# Minibinder mutations against a Sulfitobacter SixA phosphatase

The target was a SixA phosphatase family protein from an unclassified Sulfitobacter.

Target sequence: MKRLILMRHAKSDWSGEALIDHDRTLNDRGRANAPALGNWLRDQAFVPDEVLCSSAVRTQETLAGLNLPGGIKTTITRKLYLASLDQILSLLQRATGNSVLVLGHNPGVGMCADEILATAPDHPQFIGFPTGATLVADFDQDMWSLVGWGKGHPAAFVVPRDLSL

Starting binder sequence: SKKEALKKLEDKAVKLIREYFKEEYGDKPLLDSTVKAAKASVVYSYLMKFARQKGGKDPKDYLDKLEDIDEKILRQYVKDEFD

Backbone model:
Amino acid sequence: MKRLILMRHAKSDWSGEALIDHDRTLNDRGRANAPALGNWLRDQAFVPDEVLCSSAVRTQETLAGLNLPGGIKTTITRKLYLASLDQILSLLQRATGNSVLVLGHNPGVGMCADEILATAPDHPQFIGFPTGATLVADFDQDMWSLVGWGKGHPAAFVVPRDLSL
Amino acid sequence: SKKEALKKLEDKAVKLIREYFKEEYGDKPLLDSTVKAAKASVVYSYLMKFARQKGGKDPKDYLDKLEDIDEKILRQYVKDEFD
């Protein structure tokens, strides 16, 4: 069994100088929501053993805010920056861990979340996949290379509004 | 046609994205690449919700029925995109 934790970065700052999108940071709410998401991951026993994170500042700041245990195999890559759903699946299929956190951006992460599941979770914000949205999906396959569209089973879906801060 | 329906949805999404950003952030810069990405996300979300409300699975089968675009739903997806 393989587990995907698919997360959109926390709320980002639109009030600053947005001249270079890659470097746009979290805002104050995003900085508060990231630890809450990390606490939720720990409380639910959803701590990953591998991380694939977009190189964008806002995704890296989200990852740091989760406060995950040390020693997790972590790849920071530009290949996930504004990646399409197909690019996300391609990188996931090369993962080596059993529980993989993928941290990225819309529209790719939202499209990926929707297409990779056999059945969508019953959550009103799933389709919109807002900042901080996190899907946990389980796969019956023994290798990531065999994971594909329509094969995931939702274990959980949360948005920061669902969490106690 | 399906192409005309999609174009109408996309144009309305872009209009609502720009209105929302102006209302929330005033004259702050809004990059064309940001609008393009937000449009793709918002249009996808709207089409998926629309298809599922009709009991279907593929939004392409329902494009010809988009003439009654629900602005309230579309505005919510715009808000979610920037939230």

All structures and binding effects described here are model predictions, not experimental findings.

## F21→W/R52→F/D80→N

The binder mutations F21→W/R52→F/D80→N were predicted to be severely damaging. F21 had rested against target W14, R52 had formed a salt bridge with target D114, and D80 had only grazed the target. The variant could not be placed reliably, and no single mutation could be blamed. The starting sequence remained the working design.

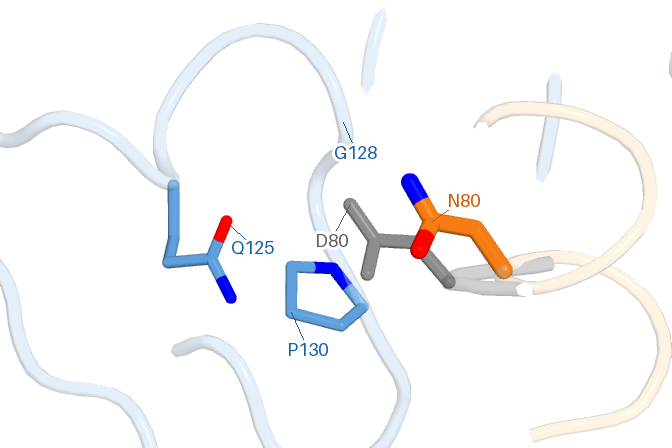
D80→N near target Q125, G128 and P130, with the old side chain gray, the new one orange and target residues blue. Dashes in these pictures mark polar contacts in a single prediction; the text counts only contacts that most of the models share.

## L31→K

With L31→K, predicted affinity decreased. This binder loop position had made no stable target contact, and the lysine variant had no dependable pose, so contacts offered no explanation. Leucine stayed.

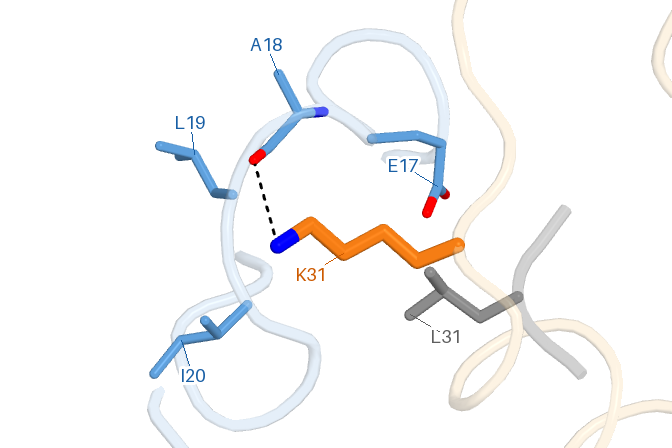
L31→K beside target E17, A18, L19 and I20.

## D80→Y

D80→Y, in binder helix 3, was predicted to be highly advantageous. Where aspartate had scarcely reached the target, tyrosine lay against target Q125, G128 and P130, and its backbone hydrogen-bonded to target R8. The broad ring probably covered surface that a short, charged side chain could not, outweighing the loss of binder S45's contacts with target I127. This variant became the working design.

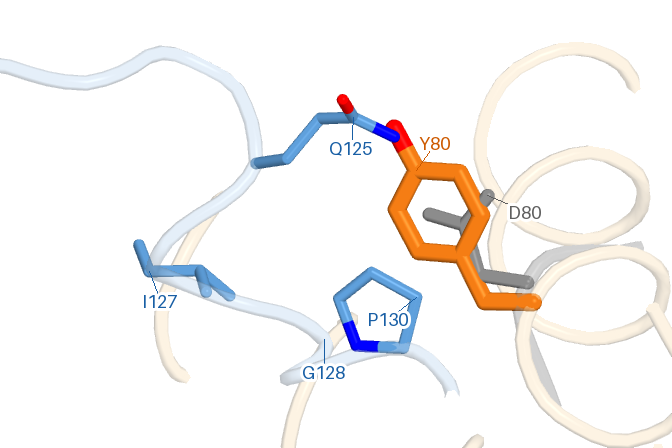
D80→Y with target Q125, I127, G128 and P130.

## E81→D

After E81→D, the modelled interface deteriorated sharply. Aspartate kept glutamate's salt bridge and backbone hydrogen bond to target R8, and its hydrogen bond to target N106. However, neighboring binder Y80 lost its hold on target R8 and P130. Maintaining those bonds with a shorter side chain may have displaced helix 3. Glutamate was retained.

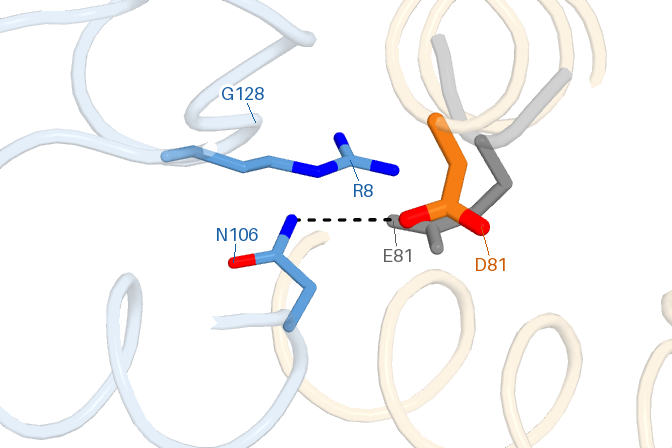
E81→D with target R8, N106 and G128.

## K28→P

The K28→P variant was predicted to bind much worse and was dropped. This binder loop lysine had packed against target S15, whereas the proline variant yielded no credible pose. Proline restricts the backbone and lacks an amide hydrogen, so it may have distorted the loop.

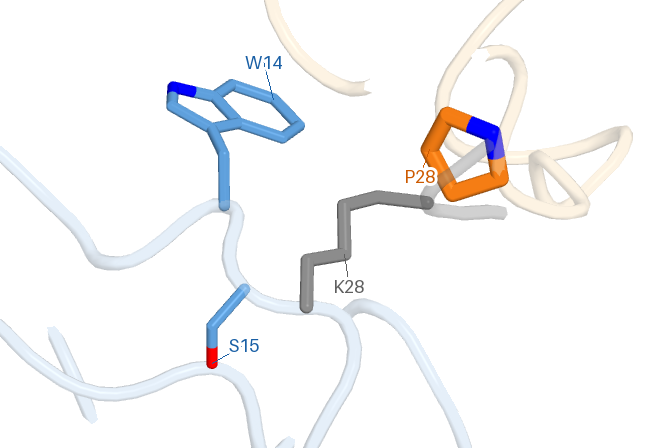
K28→P near target W14 and S15.

## S41→L

S41→L, in binder helix 2, was predicted to be strongly deleterious. Serine had sat against target P107, and with leucine the binder's placement became uncertain. The larger side chain plausibly lacked room, and serine was kept.

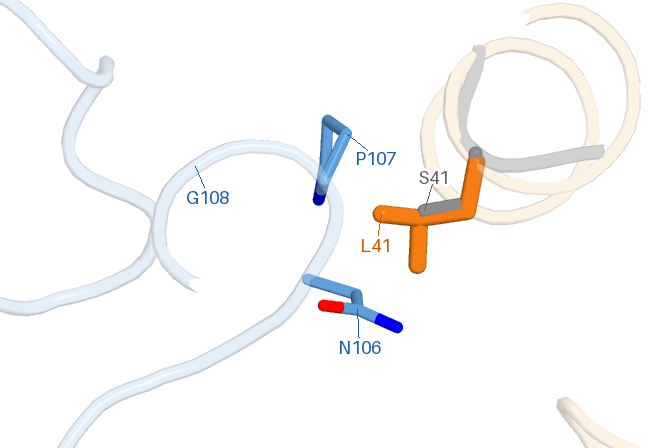
S41→L near target N106, P107 and G108, with the variant overlaid on the earlier design's pose.

## A37→W/Y44→W/E81→R

Combining A37→W/Y44→W/E81→R lowered predicted affinity greatly. In helix 2, binder W37 reached target L82 and P107, where alanine had barely made contact. Binder W44 packed on target G110, M111 and D114 but lacked tyrosine's hydrogen bond to D114. Binder R81 replaced the salt bridge to target R8 with a like charge. That repulsion was a plausible cause, although the mutations were not separated. None was carried forward.

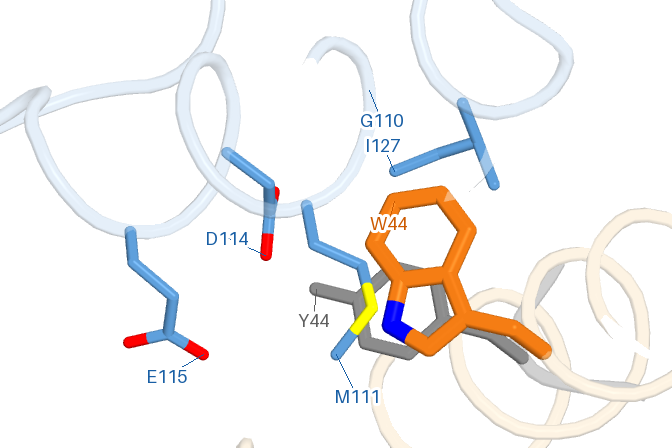
Y44→W with target G110, M111, D114, E115 and I127.

## A37→Q

With A37→Q, the modelled interface improved. Alanine had only brushed target P107, while glutamine extended to pack against target L82. The added reach apparently outweighed the loss of binder R52's packing on target I127. Q37 joined Y80 in the working design.

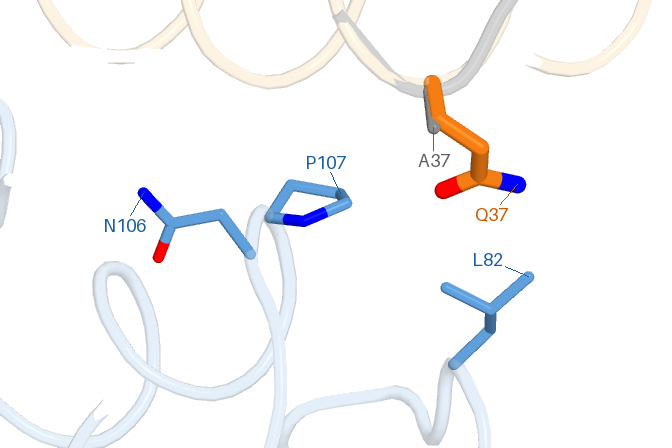
A37→Q with target L82, N106 and P107.

## E81→L

E81→L was predicted to be very damaging. No trustworthy pose emerged, but a leucine side chain could supply neither glutamate's salt bridge to target R8 nor its hydrogen bond to target N106, which probably contributed. The working design was unchanged.

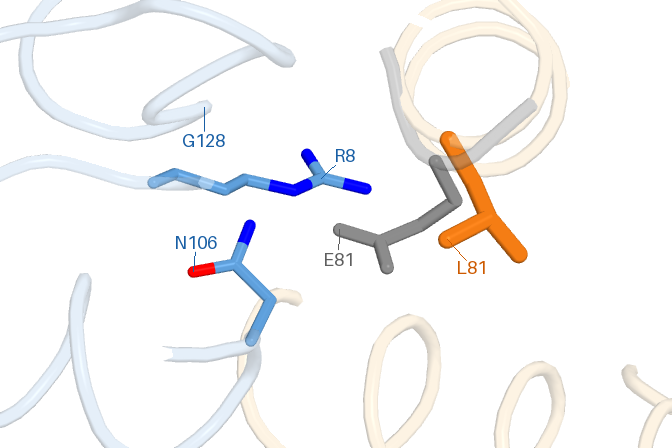
E81→L near target R8, N106 and G128.

## T34→Q

T34→Q, in binder helix 2, was predicted to be beneficial. Glutamine preserved threonine's packing on target W14 and also reached target D21, packing against it and forming a hydrogen bond. A longer side chain ending in an amide seemed to suit this aromatic and acidic pair. The mutation was adopted, although binder Y44 lost its hydrogen bond to target E115 and binder D83 its salt bridge to target K11.

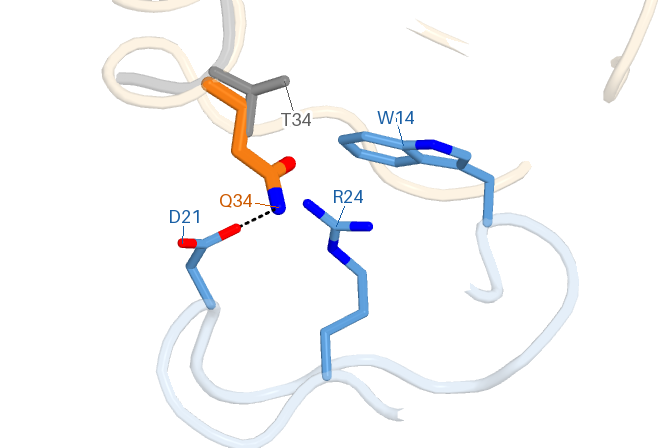
T34→Q with target W14, D21 and R24.

## F82→W

For F82→W, in binder helix 3, predicted affinity fell steeply. Tryptophan packed on target W14 as phenylalanine had, and its backbone gained a hydrogen bond to target K11. Binder S45 regained contact with target I127, while binder Q34 stopped packing on target D21. These changes did not explain so large a decline. Phenylalanine stayed.

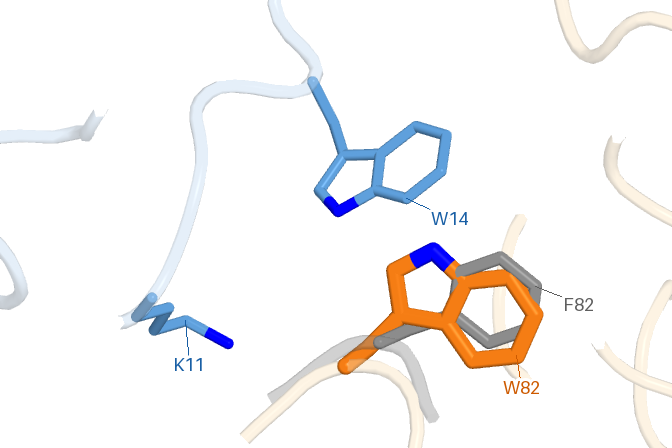
F82→W with target K11 and W14.

## S41→I

The S41→I variant was predicted to bind far worse and was set aside. Isoleucine packed on target N106 instead of P107. Binder Q34, Q37 and Y44 lost hydrogen bonds to target D21, the N106 backbone and D114, respectively, while Y44 shifted toward target P107 and G110. Together with the leucine result, this suggested that bulk here pushed helix 2 out of position.

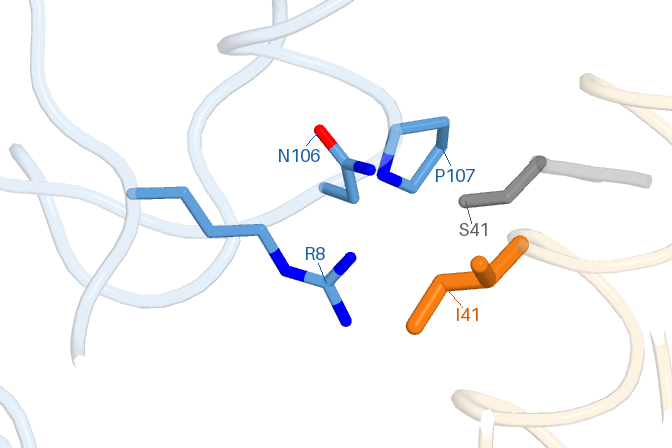
S41→I with target R8, N106 and P107.

## E81→W

E81→W was predicted to be deleterious. Tryptophan kept the backbone hydrogen bond to target R8 and packed on target N106, but lost glutamate's side-chain bonds to both. That packing, and new bonds from binder F82 and D83 to target K11, may have partly compensated. Glutamate again remained, apparently offering the best combination of charge and reach among the residues tried.

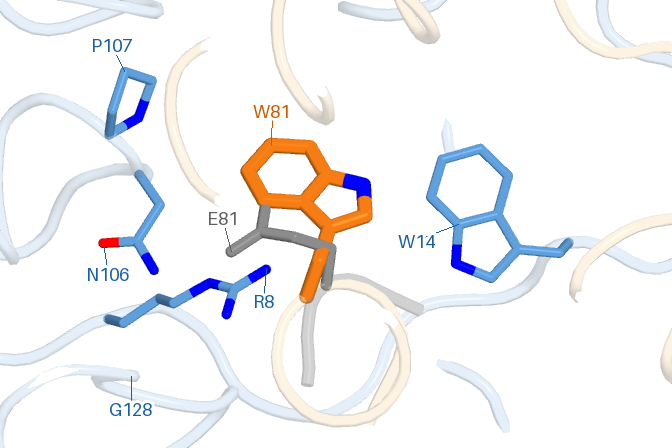
E81→W with target R8, W14, N106, P107 and G128.

## L31→K/M48→R/D83→N

Together, L31→K/M48→R/D83→N increased predicted affinity, and all entered the working design. Binder K31 hydrogen-bonded to the backbone of target L19, where leucine had made no lasting contact. In helix 2, binder R48 kept methionine's packing on target I127 and added a salt bridge to target D114. At the binder's C-terminus, N83 retained the backbone hydrogen bond to target T131 and gained a hydrogen bond to target K11.

No mutation could be credited individually. L31→K alone had been unfavorable in the starting sequence, so either its context mattered or the other mutations offset its cost.

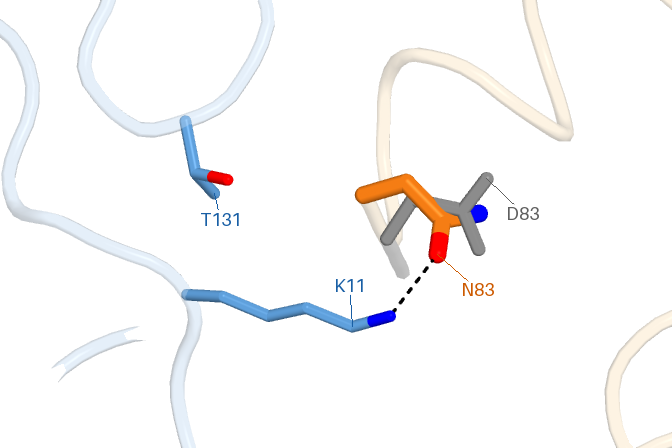
D83→N with target K11 and T131.

## A40→N

With A40→N, in binder helix 2, the modelled interface deteriorated. Alanine had packed against target P107, whereas asparagine hardly touched it. A small methyl group probably suited the nonpolar proline ring better than a polar amide did. Alanine was kept.

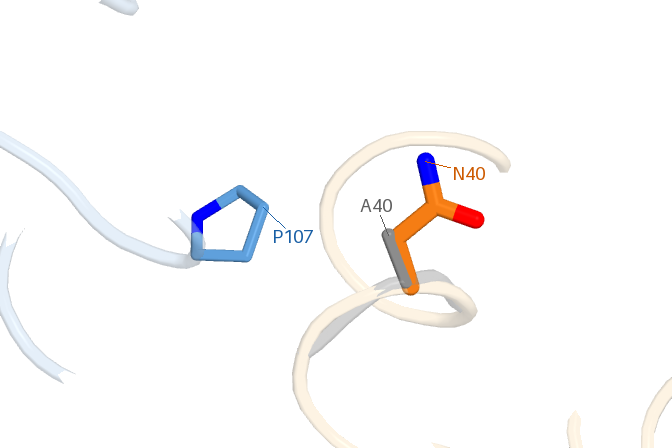
A40→N beside target P107.

## The resulting design

The best design carried L31→K/T34→Q/A37→Q/M48→R/D80→Y/D83→N. It was predicted to bind far better than the starting binder, with a confidently modelled interface.

Final binder sequence: SKKEALKKLEDKAVKLIREYFKEEYGDKPLKDSQVKQAKASVVYSYLRKFARQKGGKDPKDYLDKLEDIDEKILRQYVKYEFN

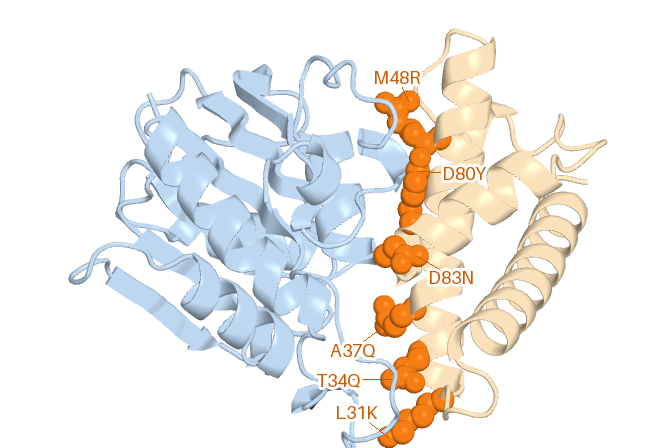
The whole final complex, with the target pale blue, the binder pale orange and side chains that differ from the start as orange spheres.

## What the predictions favor

The predictions favored an aromatic ring at binder position 80, beside target Q125, and glutamate at 81, paired with target R8 and N106. Along helix 2, they favored glutamines at 34 and 37, reaching target D21 and L82, and small residues at 40 and 41 against target P107.

Binder F21, Y25 and F82 supplied aromatic packing around target W14. Binder Y44 and R48 offered hydrogen bonding and positive charge to the acidic patch at target D114 and E115, while R48 and binder Y77 covered target I127. Support for R48, K31 and N83 applied only to their combination.

The models disfavored proline at binder position 28, asparagine at 40, bulky aliphatic residues at 41, tryptophan at 82 and every tested replacement of E81, even aspartate.